Reshaping a nanobody against serine O-acetyltransferase

The target is serine O-acetyltransferase from Alteripontixanthobacter maritimus, shown here in what may be a single domain: MRLRSQLKSFDRIVWNWRDAAMRPRASNILSRAKRIIARRTWRHVQSFKGVFIPLSVQIETVPVFPHGLDGIFISGDAQIGKDCVIFHQVTIGKNTLPDSPTFGSPILGDSVYIGAGAKIIGRITIGNNVRIGANAVVTIDVPDNTTVVGLNEIKPQNRARDNRFVARGEDGWYAFDSSGKTRLPEVRQEMLDQASRR
The starting binder is a nanobody (VHH) of 115 residues: QVQLQESGGGLVQAGGSLRLSCAVSGITVSKASMYWYRQAPGKQRELVAIIARDGLIIYADSAKGRFTISRDNTKNTVYLQMDNLKPEDTAVYYCNALLDATKYWGQGTQVTVSS

Folding the sequences together gives this model.
């Protein structure tokens, strides 16, 4: 899979509409018309793709979406830090029960890696450099540098970790974040080539 | 003006017990997620135990069956009861609170387990 192609594909174009929709209101008619069109386009595309990412979501840098936006739901009150990776069918949802101790929406730190289908619900904080396993259900605060699997099963990690999405490009393996792509060192290239062959 | 003050550390023989306390002021412990961490010389700080806002308790594998985290909301204090201590438990132990994405740390208390 070529992530550069996906980042400059339909989903990249869709995200550019969000950026246009969020621009401050300008006084000239052409800029106002462009903003209105962008807001309508953003809303319309979300309905078509089964996506819910309101303009109110505070996103510090655009996440890497390895499999596009399909099935992603993010509460409008959620906050997302820098360099997160969000797989398809992830829910970052509000707890709407006012008497719950976690009433409200999640706050995500930097470099959070979120596996496909994970559900992160309520006013909880996800720390920096956290990994969330596929289909995990997370309803408690998660400290930095940990892994969460299953139902709130937090696993401490005591080694350095790199949560960037990694994919094979035209001439080797690359890591992706908000600054672009970085070719991985040769020792990692060989390890990844071996792992991809089984 | 949030302050976390650990106490209860010291020197203990292997097999012994210690109870660490974390007195908290400036925030309410029942509204925060509370953690115990430790850092041995030359090692990275590692998570030991969690008590979440809703009361869910989680232990690192090294602590299961030997350590117990608890809190006393009337004293605004979190505890770590450490039983059957081993030399590898020797570390500085830190209390940590997470409230609304803000982290607060204590200064730590030394625990030394002699063989």
């Amino acid at each position: 899979m070529r992530l550069r192609s996906q980042l400059k594909s339909f989903d990249r174009i869709v995200w550019n509409w969000r950026d246009a929709a969020m621009r401050p209101r300008a006084s000239n008619i052409l800029s106002r018309a462009k903003r209105i069109i962008a807001r309508r386009t953003w809303r319309h595309v979300q309905s078509f793709k089964g996506v819910f990412i309101p303009l109110s979501v505070q996103i510090e840098t655009v996440p890497v979406f390895p499999h596009g936006l399909d099935g992603i739901f993010i509460s409008g009150d959620a906050q997302i830090g820098k360099d997160c990776v969000i797989f398809h069918q992830v829910t970052i949802g509000k707890n709407t029960l006012p008497d719950s101790p976690t009433f409200g929406s999640p706050i995500l730190g930097d470099s959070v890696y979120i596996g496909a289908g994970a559900k992160i619900i309520g006013r909880i904080t996800i720390g920096n450099n956290v990994r969330i396993g596929a289909n995990a259900v997370v309803t408690i605060d998660v400290p930095d540098n940990t892994t969460v699997v299953g139902l709130n099963e937090i696993k401490p990690q005591n080694r350095a970790r790199d949560n960037r999405f990694v994919a094979r490009g035209e001439d080797g393996w690359y890591a992706f974040d908000s600054s672009g792509k970085t070719r991985l060192p040769e020792v990692r290239q060989e390890m990844l080539d071996q792992a991809s062959r089984r | 003006q949030v302050q976390l003050q650990e106490s209860g550390g010291g020197l203990v023989q292997a097999g012994g017990s210690l109870r660490l306390s974390c007195a908290v002021s400036g925030i309410t412990v029942s509204k925060a997620s509370m953690y115990w961490y430790r850092q041995a010389p030359g090692k990275q700080r590692e998570l030991v135990a969690i008590i979440a806002r809703d009361g869910l308790i989680i232990y690192a594998d090294s602590a299961k069956g030997r350590f117990t985290i608890s809190r006393d909301n009337t004293k605004n204090t979190v505890y770590l009861q450490m039983d059957n201590l081993k030399p590898e438990d020797t570390a500085v132990y830190y209390c940590n609170a997470l409230l609304d994405a803000t982290k607060y740390w204590g200064q730590g208390t030394q625990v030394t387990v002699s063989s």

Numbers simply count along each chain as shown, not by an antibody numbering scheme. Every structure and every change in binding described here is computed, not measured at the bench.

The site on the target mixes greasy and charged patches. Its strands supply I107, I124, T125, E153 and I154, and its loops supply P101, T102, R123, G127, I140, D141, V142, P143, D144, T146, N152, P156 and N158. In the starting model, the binder's CDR1 brings S33, which hydrogen-bonds to target D141, and Y35, which lies against P143. CDR2 sets I50, A52, L56 and I58 against P143, I140 and I154, while R53 pairs with D141 and hydrogen-bonds to the backbone of P101 and R123. In CDR3, L98 covers T125 and D141, D100 pairs with R123, A101 sits by I107, and K103 pairs with D144. Framework residues L47 and A60 rest on P156, and E46 hydrogen-bonds to N158.

What happens if A52S and K103R go in together? A52 sits against target I140, and K103 forms a salt bridge with D144. The mutant underperforms the baseline in silico by a wide margin, so the starting design stays. The model finds no reliable placement for it, leaving no new contacts to read. Arginine keeps lysine's positive charge and serine is barely larger than alanine, so simple chemistry does not explain the size of the drop.

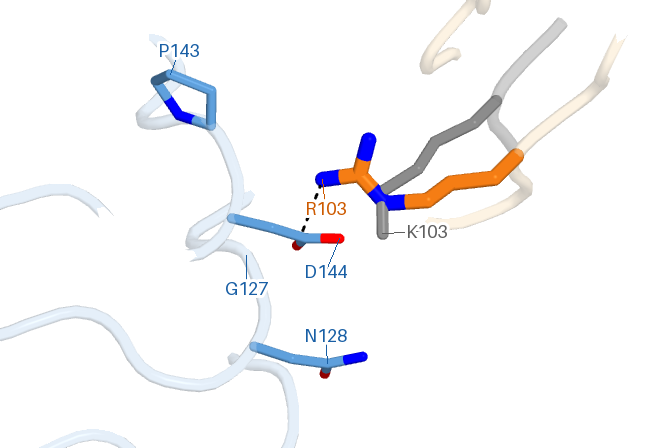
Close-up of K103R, with the old side chain in gray, the new one in orange and target residues G127, N128, P143 and D144 in blue. Only one of the repeated predictions is pictured each time, with dashes for its possible hydrogen bonds; a bond that most other predictions lack is treated as absent in the text.

How does the starting design respond to A101K + K103R? A101 packs against target I107, and its backbone hydrogen-bonds to T125; K103 again pairs with D144. This mutant also falls far below the baseline in silico, and its pose is too uncertain to interpret. One possible reason is that a long, charged lysine suits the space beside greasy I107 poorly, though the two mutations are not separated.

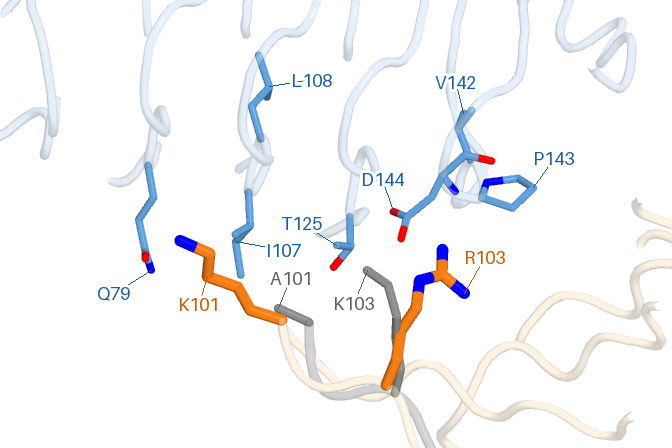
Close-up of A101K and K103R, with target residues Q79, I107, L108, T125, V142, P143 and D144.

Can S33I + I50L hold the same ground? S33 touches and hydrogen-bonds to target D141, while I50 packs on P143 and I154. In silico the pair underperforms heavily, and the baseline is unchanged. No dependable pose emerges. Isoleucine has no polar group to offer D141, which may matter more than the mild swap of one greasy residue for another at 50.

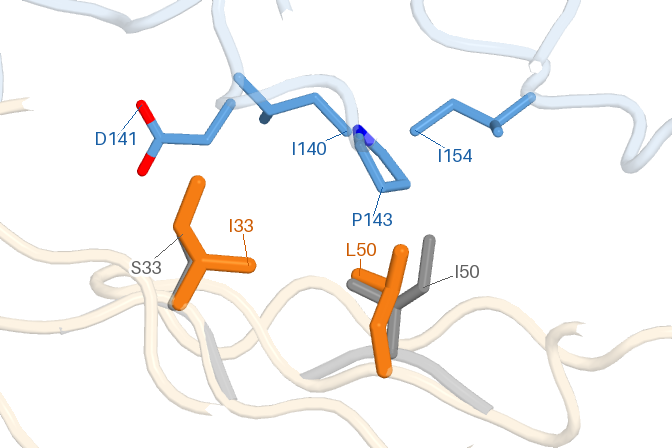
Close-up of S33I and I50L, the mutant laid onto the earlier design's pose, with target residues I140, D141, P143 and I154.

What do L56I and L98P do as a pair? L56 lies on target I140, and L98 on T125 and D141. The result is another large loss in silico, so neither mutation is kept. The prediction gives no trustworthy view of the new contacts. Proline stiffens a backbone, so L98P may disturb the CDR3 loop, but L56I shares the result.

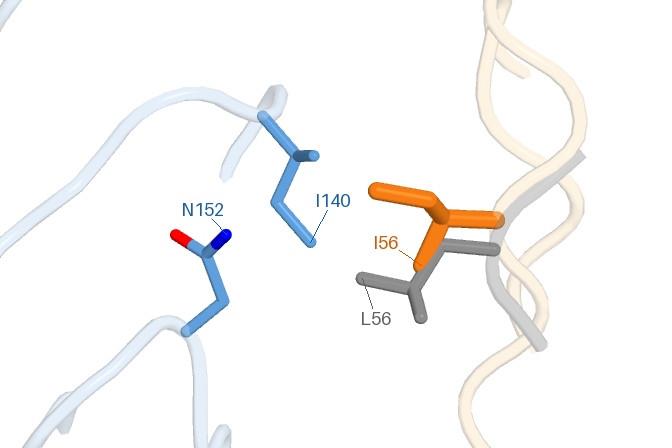
Close-up of L56I, with target residues I140 and N152.

Suppose D100Y is joined to A101D: does the CDR3 tip still work? D100 forms a salt bridge with target R123, and A101 has its contact with I107 and its backbone bond to T125. The mutant underperforms by a wide margin in silico, with no settled pose. Tyrosine cannot supply the negative charge that faces R123, and A101D puts a charge where a small, nonpolar side chain met I107; either could contribute.

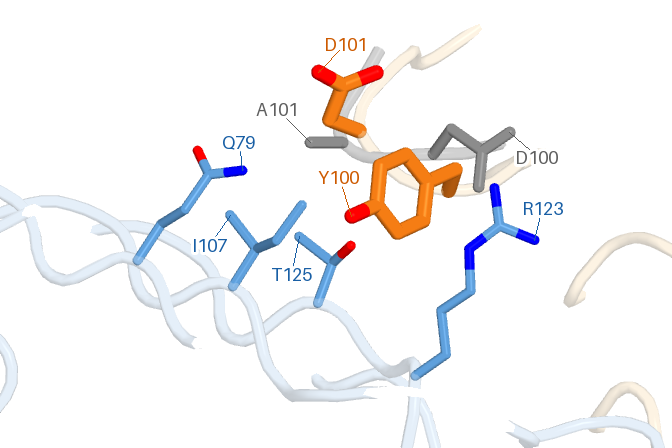
Close-up of D100Y and A101D, with target residues Q79, I107, R123 and T125.

And S33D + L98F? S33 hydrogen-bonds to target D141, and L98 packs on both D141 and T125. Far behind the baseline in silico, this mutant is set aside, and its placement is unresolved. An aspartate at 33 would bring a second negative charge up to D141, a likely source of repulsion, while the bulkier phenylalanine may add trouble of its own.

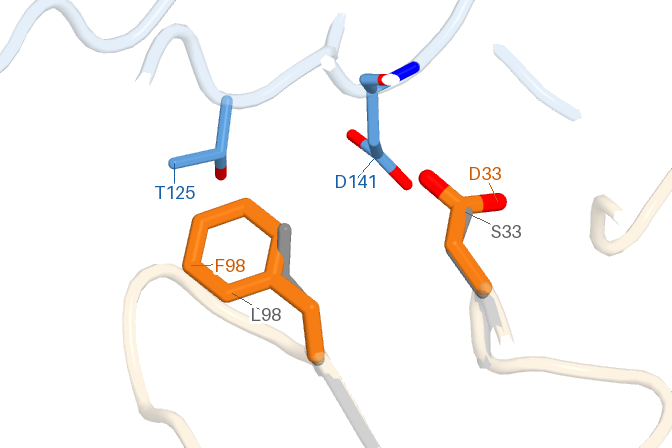
Close-up of S33D and L98F, the mutant laid onto the earlier design's pose, with target residues T125 and D141.

What if K103Y is combined with S30N? K103 holds its salt bridge with target D144, whereas S30 has no steady contact with the target. This mutant outperforms the baseline in silico and becomes the new baseline, carrying both mutations. Y103 now hydrogen-bonds through its side chain to D144, both to its backbone and to its side chain, and packs against it as well. A tyrosine offers a polar hydroxyl and an aromatic ring together, which may more than replace the lost charge pair. N30 still touches nothing steadily, though its share is not isolated.

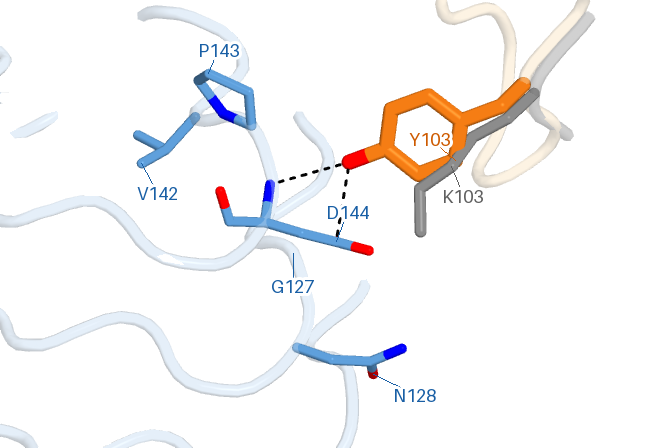
Close-up of K103Y, with target residues G127, N128, V142, P143 and D144.

With those two mutations in place, what do I58N and D100E bring? I58 packs on target I154, and D100 pairs with R123. The mutant outperforms the baseline in silico, so both are carried forward. N58 hydrogen-bonds through its side chain to the backbone of N152 and I154, and E100 keeps the salt bridge with R123, while I50 loses its contact with P143. The likely gain is that asparagine can bond to exposed backbone where isoleucine cannot, although D100E may also help.

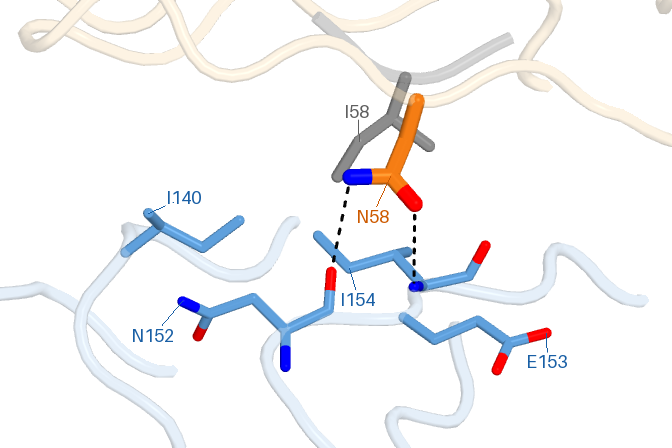
Close-up of I58N, with target residues I140, N152, E153 and I154.

Does a triple mutant, A52S + E100L + A101R, improve on this? A52 packs on target I140, E100 pairs with R123, and the backbone of A101 hydrogen-bonds to T125. It underperforms in silico, a clear loss but not among the steepest, and the baseline stands. S52 still meets I140, and I50 regains P143. L100 only packs on R123, though its backbone now bonds to T125; R101 packs on I107 and gives up its own bond to T125. Losing the charge pair with R123 is a plausible cost.

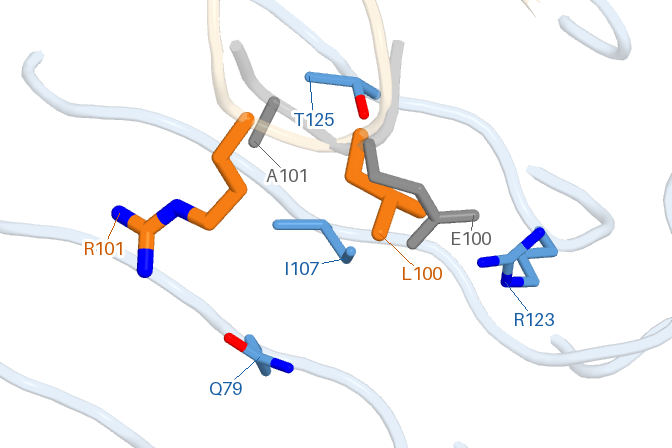
Close-up of E100L and A101R, with target residues Q79, I107, R123 and T125.

How does CDR2 take I50F + L56D? In the current baseline I50 packs on target I154 and L56 on N152. The mutant falls far short in silico, with no pose firm enough to read. Phenylalanine is much bulkier than isoleucine, and aspartate swaps a greasy side chain for a charged one, so either may upset the fit.

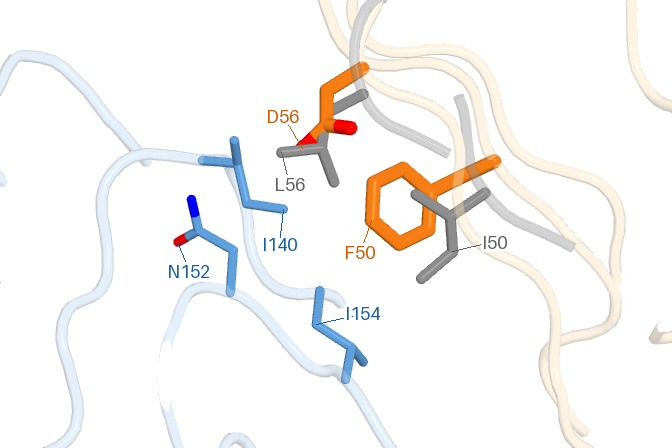
Close-up of I50F and L56D, with target residues I140, N152 and I154.

What becomes of the baseline under S33N + N58M? S33 contacts target D141 by hydrogen bond and packing, and N58 bonds to the backbone of N152 and I154. In silico the mutant underperforms by a large margin, again without a confident placement. Methionine lacks the amide that N58 uses, a probable part of the loss; why asparagine would fail at 33 is less clear, since it too is polar.

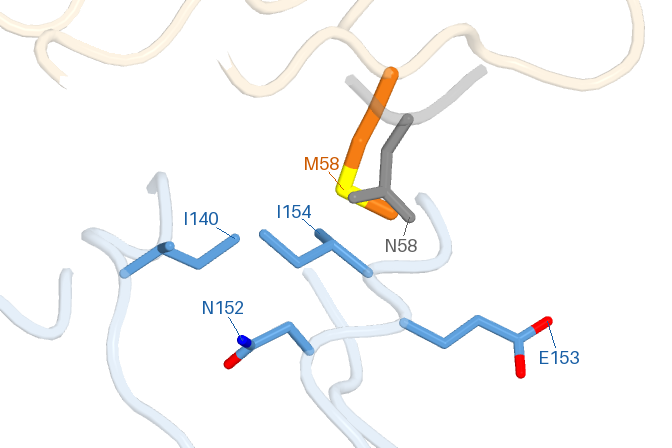
Close-up of N58M, with target residues I140, N152, E153 and I154.

Could R53V + L56Y rearrange CDR2 usefully? R53 pairs with target D141 and hydrogen-bonds to the backbone of P101 and R123, while L56 packs on N152. The mutant is far worse than the baseline in silico. Y56 does gain contacts, packing on E153 and I154 and bonding to the backbone of I154, and I50 and D54 reach P156 and I140. But V53 makes no steady contact, S33 loses D141, and A52 loses I140. Valine's missing charge probably costs more than tyrosine returns.

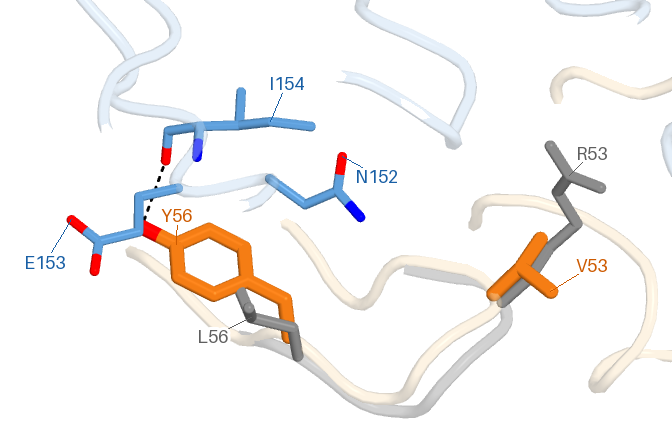
Close-up of L56Y and R53V, the old binder laid onto the new pose, with target residues N152, E153 and I154.

What about three changes at polar positions, S33R + R53G + E100L? S33 and R53 both engage target D141, R53 also bonds to the backbone of P101 and R123, and E100 pairs with R123. The mutant underperforms heavily in silico, and its pose cannot be trusted. Glycine has no side chain to replace arginine's and leucine has no charge, so two salt bridges probably go, though S33R is mixed in.

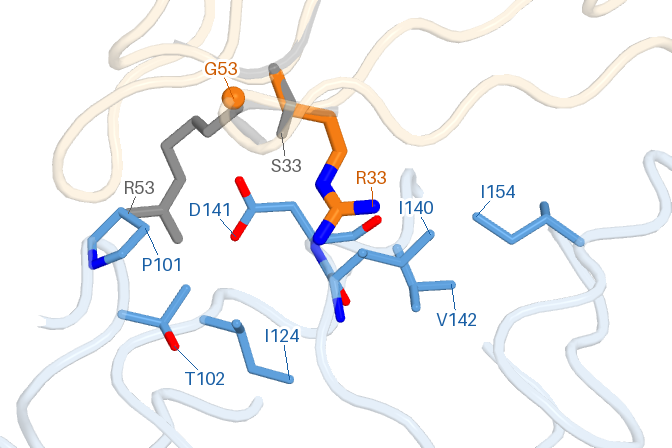
Close-up of S33R and R53G, the mutant laid onto the earlier design's pose, with target residues P101, T102, I124, I140, D141, V142 and I154.

Do T28P, A52S and L56I work as a set? T28 has no steady contact with the target, A52 packs on I140, and L56 packs on N152. The mutant outperforms the baseline in silico, and all three mutations are carried forward. S52 keeps its place on I140, and I56 now packs on I140 as well as N152. Isoleucine's different shape may suit this patch better, but P28 still touches nothing steadily and the three are never tested apart.

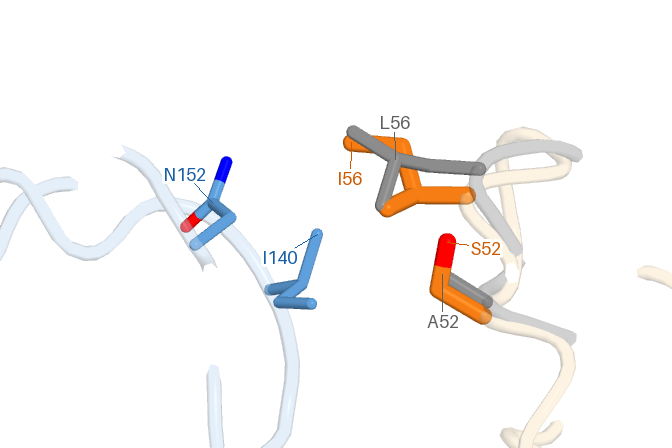
Close-up of L56I and A52S, with target residues I140 and N152.

Finally, how does this baseline take Y35N + E100M + Y103V? Y35 packs on target P143, E100 pairs with R123, and Y103 bonds to and packs on D144. The mutant underperforms by a wide margin in silico, and the baseline remains. N35 has only a marginal contact with P143, M100 packs on R123 without a salt bridge, V103 has no steady contact, and S33 loses its hydrogen bond to D141. Losing polar and charged partners together is the likely reason.

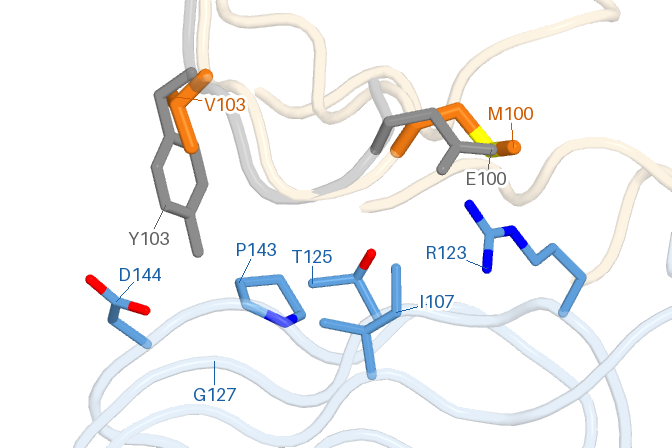
Close-up of E100M and Y103V, with target residues I107, R123, T125, G127, P143 and D144.

The best design overall is therefore the mutant that added T28P + A52S + L56I, on top of S30N + K103Y and I58N + D100E. It far outperforms the starting design in silico, and its modelled interface carries moderate confidence. Its sequence is: QVQLQESGGGLVQAGGSLRLSCAVSGIPVNKASMYWYRQAPGKQRELVAIISRDGIINYADSAKGRFTISRDNTKNTVYLQMDNLKPEDTAVYYCNALLEATYYWGQGTQVTVSS

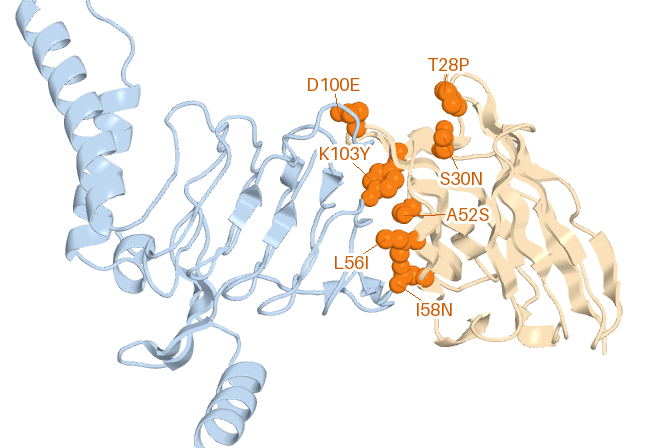
The whole final complex, with the target in pale blue, the binder in pale orange and the side chains that differ from the start as orange spheres.

What does this target want from a binder? The predictions favor answering its charges. Across from D141, keep a small polar serine at 33 and an arginine at 53: isoleucine, aspartate, asparagine and arginine at 33, and valine and glycine at 53, all sit in mutants that fall far behind, though always with partners. Across from R123, keep an acid at 100. Aspartate and glutamate both form the salt bridge, while every mutant with tyrosine, leucine or methionine there loses ground.

At D144, tyrosine at 103 looks better than lysine, and at 58 asparagine, which can bond to target backbone, looks better than isoleucine or methionine. Near I140 and N152, isoleucine at 56 appears in the best design, yet the same mutation fails beside L98P, so its value depends on company or remains unproven. Serine at 52 keeps the I140 contact but appears in losing and winning mutants alike.

The greasy contacts favor staying as they are: isoleucine at 50, leucine at 98 and tyrosine at 35, with small alanine at 101, where lysine, aspartate and arginine all accompany losses. L47 and A60 on P156 are never varied, so nothing is learned about alternatives. The things to avoid are a negative charge facing D141, an uncharged residue facing R123, and the loss of R53. Since no mutation is tested alone, each of these is a lead to check, not a rule.